# Substitutions in a minibinder against D-alanine--poly(phosphoribitol) ligase subunit 2

The binder covered a surface of helices and loops on D-alanine--poly(phosphoribitol) ligase subunit 2 from Chloroflexota, where nonpolar side chains lay among mostly acidic charged groups. All structures and binding effects described here were computed, and none was measured.

Target sequence: MSDWNATRDTIRDFLLTKLIRNPRLKLGDTDPLITGGLIDSFSLVEVQLFIEEKYGFRPADIDMTVETMDTLKQMVDYVEANRPQ

Starting binder, a helical design of 94 residues: SIYEDRLIRIAINNIENLFRQLEHIAESGDLKEYLENGEFEKLIKQAGSMIKRLKKEEKETDDKEKKEKFEALQILLDIFLKKVKKYEEIAKNQ

This is the structural model for those sequences.
Amino acid sequence: MSDWNATRDTIRDFLLTKLIRNPRLKLGDTDPLITGGLIDSFSLVEVQLFIEEKYGFRPADIDMTVETMDTLKQMVDYVEANRPQ
Amino acid sequence: SIYEDRLIRIAINNIENLFRQLEHIAESGDLKEYLENGEFEKLIKQAGSMIKRLKKEEKETDDKEKKEKFEALQILLDIFLKKVKKYEEIAKNQ
Repeated sequence: MSDWNATRDTIRDFLLTKLIRNPRLKLGDTDPLITGGLIDSFSLVEVQLFIEEKYGFRPADIDMTVETMDTLKQMVDYVEANRPQ
Repeated sequence: SIYEDRLIRIAINNIENLFRQLEHIAESGDLKEYLENGEFEKLIKQAGSMIKRLKKEEKETDDKEKKEKFEALQILLDIFLKKVKKYEEIAKNQ
């Protein structure tokens, strides 16, 4: 909510530097990540581990799917909805 | 490793979702629309990418039980691919 942009910037940096490995890529909030071929669905393991380490909660395995996590916005919305206060 | 365990669990969930998506397409009665929208091509590409990644993980792990799980997941995806291609062929003949 109040930290949405900070969370977006943090997850975007992680995606660009650790998964996509192209920090110069202009990644929009709604660009398709998995269905657009930038990462594969198994990269969601690394997303799950990052969220757990960074935000202190473990995303449910059932939520780590293309339908739920195909865009930066979806990832950020998920984190903001589930993170501890 | 915790990475491999989570990868296997997430792989199972994603493969189940692929099968559910295909069941939805089959039950819709609108196979030609899915063909024209490129949905079969998307499913084939997703499954192919998953198989490629599972082959890599199978080669890299030294845990026999995990090698067997990675191989089993590849077999499930091969089954999925055969079903998708069957429905794609049916759609082309409508």

At the start, the binder's first helix lay across target Phe42, Val45, Leu49 and Met64, while its third helix met target Asp40 and Phe42. Each step was made on the best design so far, called the reference, and compared with it. Target residues are labelled as such, and all others belong to the binder.

Step 1. Arg9Lys scored level with the starting design, which remained the reference. In the first helix, arginine had formed a salt bridge with target Asp61 while lying near the positive target Arg58. Lysine only grazed the aspartate, so a lost attraction and a relieved repulsion may have offset each other.

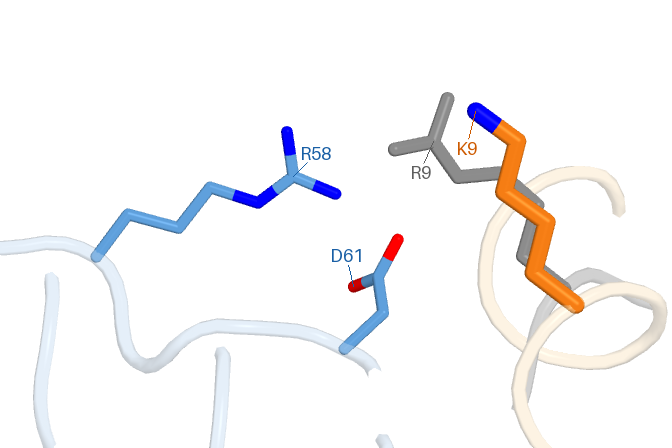
Arg9Lys beside target Arg58 and Asp61, with the old side chain in gray, the new one in orange and target residues in blue. Each close-up shows one of several predicted models, with close polar atoms joined by dashes; the description keeps to bonds found in a majority of the models.

Step 2. Asn17Ile was predicted to improve binding greatly and became the reference. This first-helix asparagine had hardly reached target Thr65 and Glu67, whereas isoleucine packed against both. Asn14 also gained packing on target Ser41 and Thr65 and a hydrogen bond to the backbone of target Val66. The branched nonpolar side chain probably seated the helix more closely against this loop.

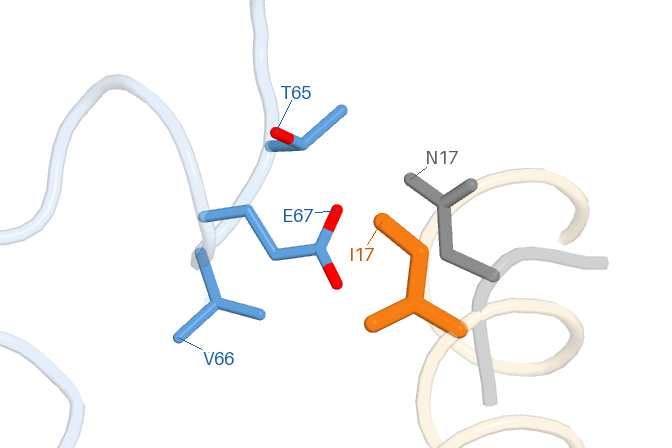
Asn17Ile with target Thr65, Val66 and Glu67.

Step 3. Gln46Val, in the third helix, was predicted to be tolerated without benefit and was not kept. Valine rested on target Ile34 and Thr35, which glutamine had only brushed. Elsewhere the changes were mixed: Gln21 gained a hydrogen bond to target Glu67, but Arg9 and Asn14 each lost some packing.

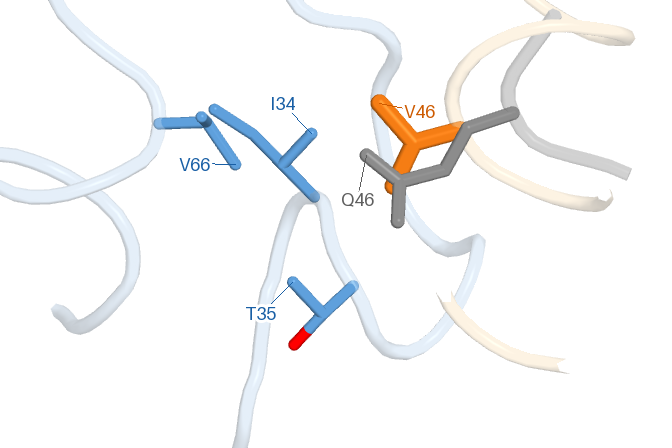
Gln46Val near target Ile34, Thr35 and Val66.

Step 4. Ser49Phe was expected neither to help nor to hurt, and the reference stayed. The ring extended from the third helix onto target Ile39 and Asp40, where serine had made little contact. Asn13 meanwhile lost its hydrogen bond to the backbone of target Asp61, which may have cancelled any gain.

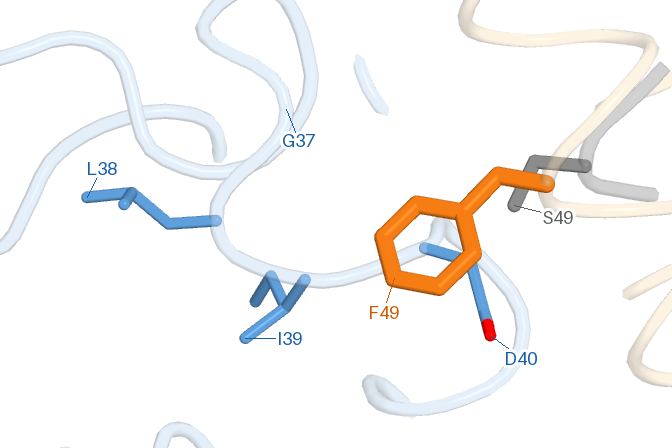
Ser49Phe alongside target Gly37, Leu38, Ile39 and Asp40.

Step 5. Ser49Ala scored about the same as the reference and was set aside. Like serine, alanine only skimmed target Asp40, and some first-helix contacts lapsed without evident cost. With both a small and a large replacement tolerated, position 49 appeared to contribute little.

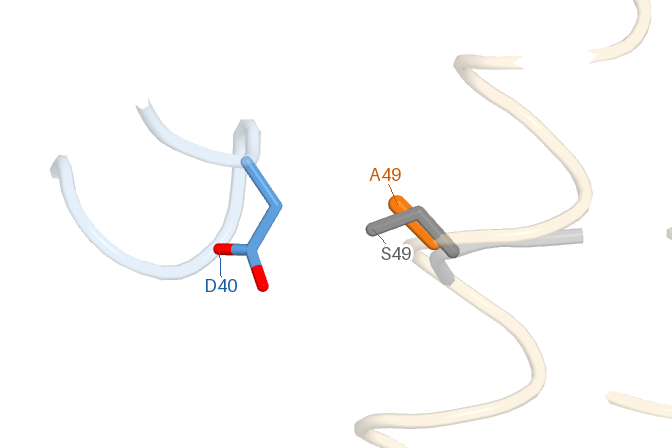
Ser49Ala next to target Asp40.

Step 6. Leu7Ile/Gln21Asp was predicted to impair binding severely and was dropped. Leu7 had lain against target Phe42 and Val45, but isoleucine kept only the phenylalanine. Asp21 lost the glutamine's marginal contact with target Glu67. Branching nearer the backbone at position 7, or a new negative charge near an acidic loop, could have been responsible, but the substitutions were not tested separately.

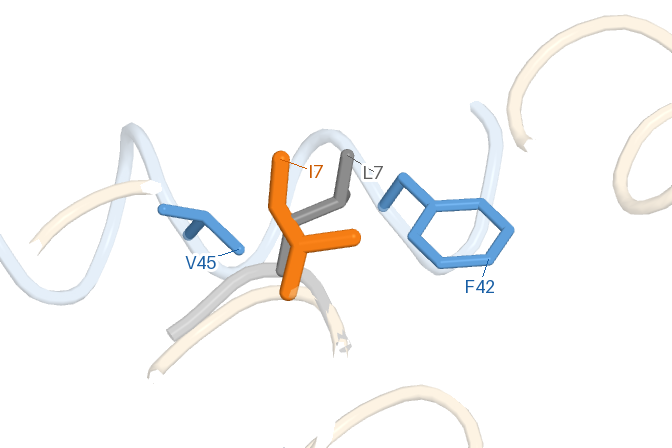
Leu7Ile with target Phe42 and Val45.

Step 7. Arg6Lys scored below the reference, so arginine stayed. From the first helix, Arg6 had formed a salt bridge with target Glu52, hydrogen-bonded to target Gln48 and leaned on target Leu49 and Arg58. Lysine kept the hydrogen bond, but lost the packing and paired with target Asp61 instead. Positive charge alone seemed insufficient without arginine's reach and flat guanidinium group.

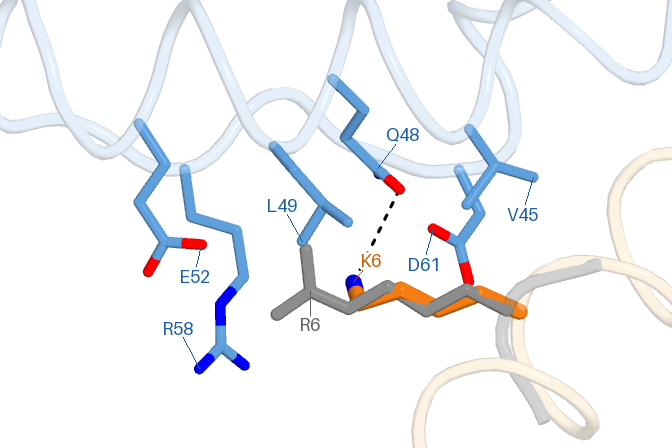
Arg6Lys among target Gln48, Leu49, Glu52, Arg58 and Asp61.

Step 8. Leu54Ile left predicted binding essentially unchanged and was not adopted. Either isomer reached target Phe42 from the third helix. Ile10 picked up target Leu44 while Leu7 lost target Val45, apparently an even exchange of nonpolar contact.

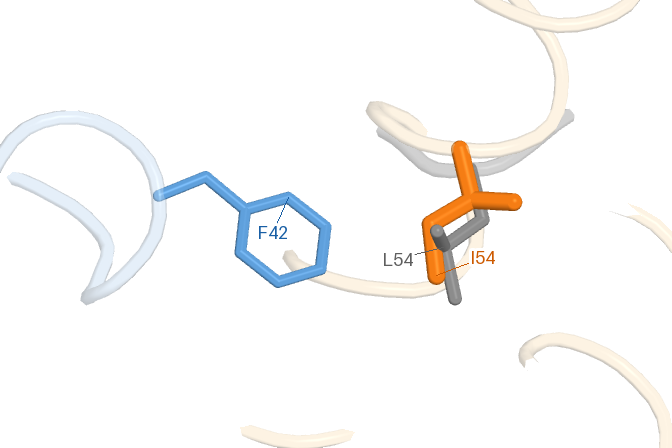
Leu54Ile beside target Phe42.

Step 9. Gln46Ile/Leu54Gln was predicted to be highly damaging and was discarded. Ile46 only grazed target Thr35, and Gln54 gave up most of leucine's contact with target Phe42. A polar amide may have been poorly suited to the surroundings of that ring, although the cost could not be assigned to either substitution.

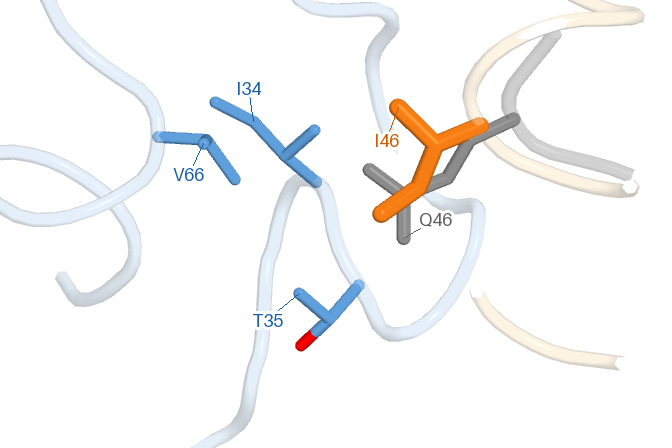
Gln46Ile near target Ile34, Thr35 and Val66.

Step 10. Gln46Thr scored far below the reference, which was retained. Glutamine's faint contacts with target Ile34, Thr35 and Val66 disappeared, and Asn14 stopped packing against target Thr65. These small changes did not explain so large a drop, especially as the similarly shaped valine had been tolerated.

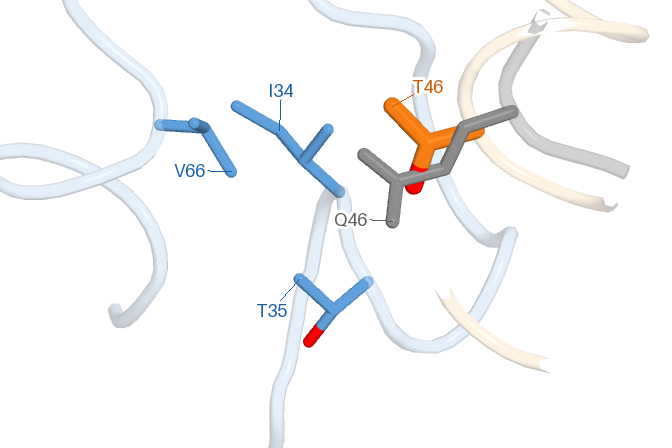
Gln46Thr with target Ile34, Thr35 and Val66.

Step 11. Arg6Trp was expected to hurt binding badly and was not kept. Tryptophan lay on target Val45 and Leu49 but lost the salt bridge to target Glu52 and the hydrogen bond to target Gln48. Nonpolar bulk apparently could not replace arginine's polar interactions at this partly charged site.

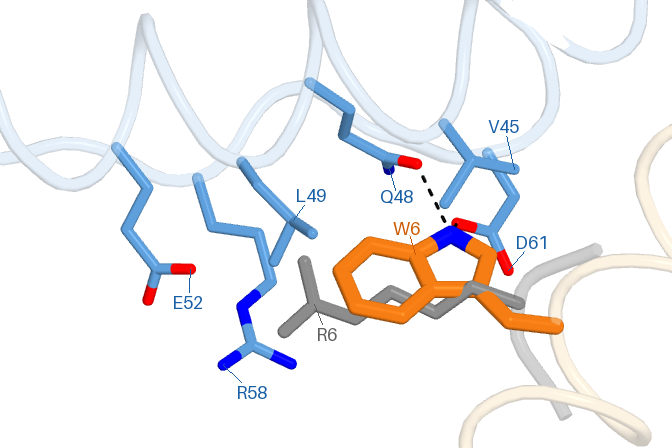
Arg6Trp among target Val45, Gln48, Leu49 and Glu52.

Step 12. Asn14Phe was predicted to impair binding strongly, and asparagine stayed. The ring spread from the first helix over target Ser41, Leu44, Met64, Thr65 and Val66, but could not reproduce the amide's hydrogen bonds to the backbone of target Met64 and Val66. Ile17 also lost its packing on target Glu67. Covering backbone polar groups without giving them a partner probably cost more than the added contact returned.

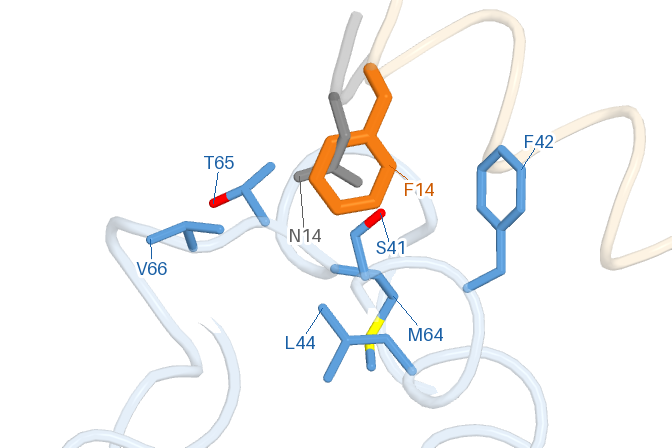
Asn14Phe with target Ser41, Leu44, Met64, Thr65 and Val66.

Step 13. With Arg6Asp, the design scored far below the reference and was dropped. Aspartate formed a salt bridge with target Arg58 and touched target Val45, but sat near the negative target Asp61 and lost arginine's links to target Gln48 and Glu52. Matching one basic residue seemed a poor trade in otherwise acidic surroundings.

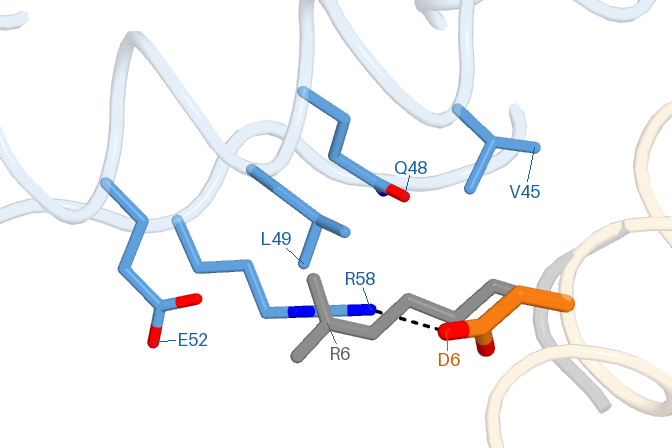
Arg6Asp among target Val45, Gln48, Glu52 and Arg58.

Step 14. Asn13Ile was predicted to be advantageous and joined Ile17 in the reference. This first-helix position exchanged a hydrogen bond to the backbone of target Asp61 for packing on target Asp61 and Ile62, while Arg6 and Arg9 lost some contact. Unlike the bonds made by Asn14, this one appeared dispensable, perhaps because it offered little advantage over bonding to water.

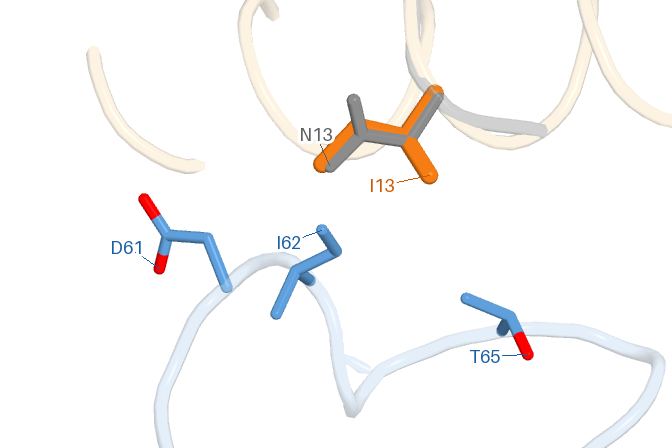
Asn13Ile beside target Asp61, Ile62 and Thr65.

Step 15. Ile10Glu was predicted to be very damaging and was not carried forward. Isoleucine had projected from the first helix onto target Val45 and Met64. Glutamate kept those neighbours and added target Leu44, but placing a carboxylate among nonpolar groups probably carried a heavy desolvation cost. Asn14 also lost its hydrogen bond to the backbone of target Met64.

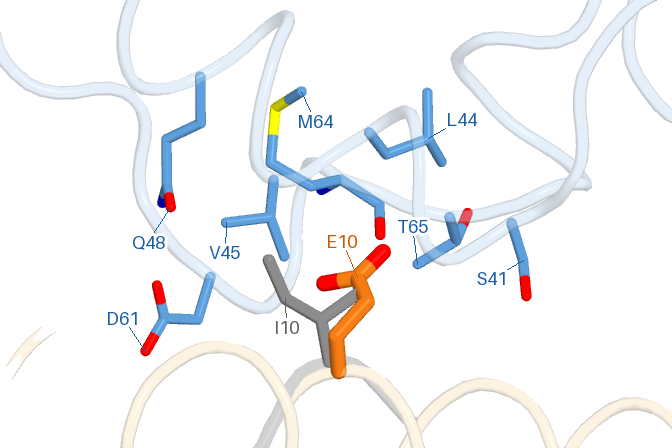
Ile10Glu with target Leu44, Val45, Asp61 and Met64.

Step 16. Leu54Ala was expected to help and entered the reference. Alanine scarcely reached target Phe42, on which leucine had rested, but Leu73 from the fourth helix now met the ring. Tyr3 gained contact with target Leu49, while Arg53 lost a salt bridge to target Glu46. A small, helix-favoring side chain may have let the binder settle differently around the phenylalanine.

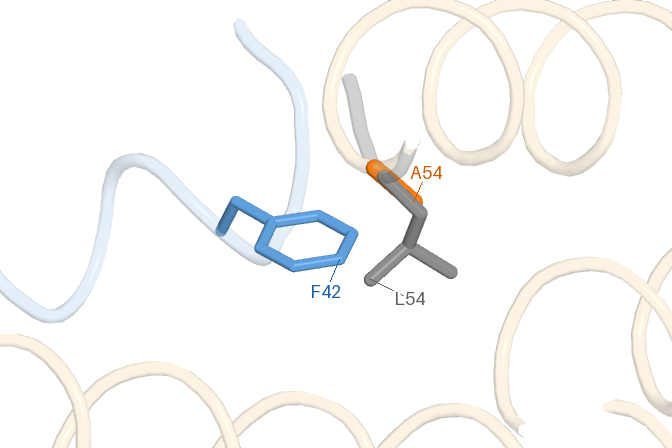
Leu54Ala next to target Phe42.

Step 17. Leu7Met/Ile17Val scored above the reference and replaced it. Met7 kept leucine's contacts with target Phe42 and Val45, and Val17 held target Thr65 and Glu67 while releasing target Val66. Ile10 gained target Leu44, Arg53 packed against target Asp40 and Gln21 hydrogen-bonded to target Glu67, though Arg6 lost its bond to target Gln48. Flexible methionine or smaller valine may have eased the fit, but neither was tested alone.

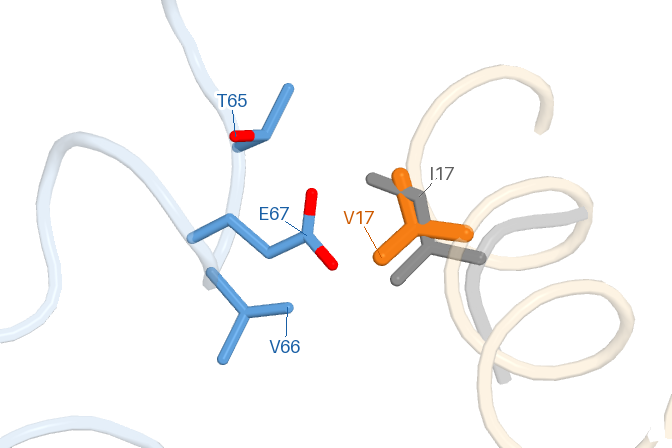
Ile17Val alongside target Thr65, Val66 and Glu67.

Step 18. Arg6Glu/Arg9Asp was predicted to impair binding, so both arginines stayed. Glu6 paired with target Arg58, but the salt bridges to target Glu52 and Asp61 vanished, and Met7 lost target Val45. Both new carboxylates lay near target Asp61, suggesting repulsion, although their separate effects remained unresolved.

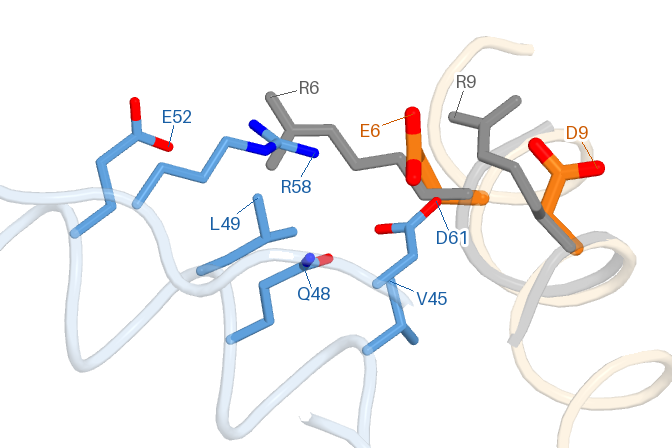
Arg6Glu/Arg9Asp among target Leu49, Glu52, Arg58 and Asp61.

Step 19. Arg9Lys, made on the updated reference, was predicted to be tolerated with no gain and was not kept. This time lysine preserved both the packing and the salt bridge with target Asp61, and it avoided target Arg58. Either basic side chain seemed adequate here.

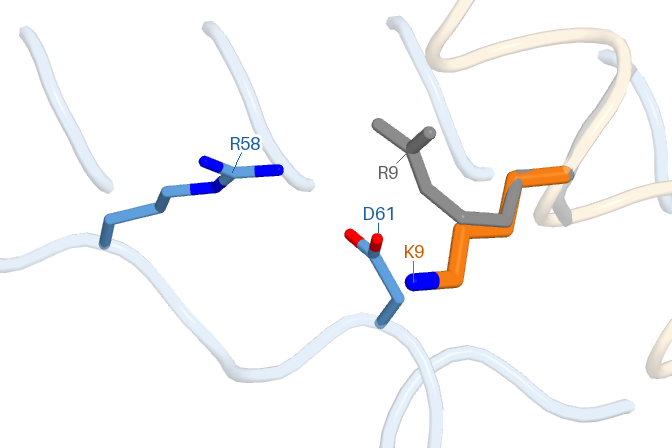
Arg9Lys beside target Arg58 and Asp61.

The best design came from step 17 and carried Leu7Met/Asn13Ile/Asn17Val/Leu54Ala relative to the start. It scored far above the starting design, and its interface was predicted with confidence.

Final sequence: SIYEDRMIRIAIINIEVLFRQLEHIAESGDLKEYLENGEFEKLIKQAGSMIKRAKKEEKETDDKEKKEKFEALQILLDIFLKKVKKYEEIAKNQ

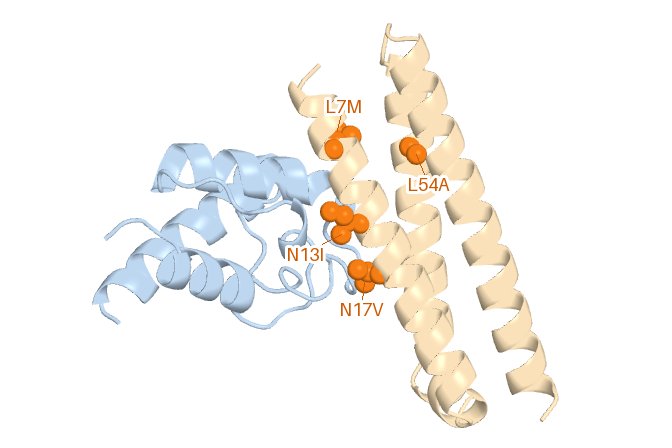
The final complex, with the target in pale blue, the binder in pale orange and side chains that differ from the start as orange spheres.

For this target, the predictions favored a nonpolar face on the first helix: Met7 and Ile10 over the patch formed by target Phe42, Leu44, Val45 and Met64, isoleucine at position 13 against target Ile62, and isoleucine or valine at position 17 against target Thr65 and Glu67. Ala11, Met50, Arg53, Phe70 and Leu73 also surrounded target Phe42, and alanine was preferred to leucine at nearby position 54. Among polar residues, they favored asparagine at position 14, bonded to the target's loop backbone, and arginine at position 6, paired with target Glu52. Position 9 accepted either arginine or lysine, and extra packing at positions 46 and 49 brought no predicted gain. The predictions argued against glutamate at position 10, aromatic replacements at positions 6 and 14, threonine at position 46, and acidic side chains that paired with target Arg58 at the price of approaching target Asp61.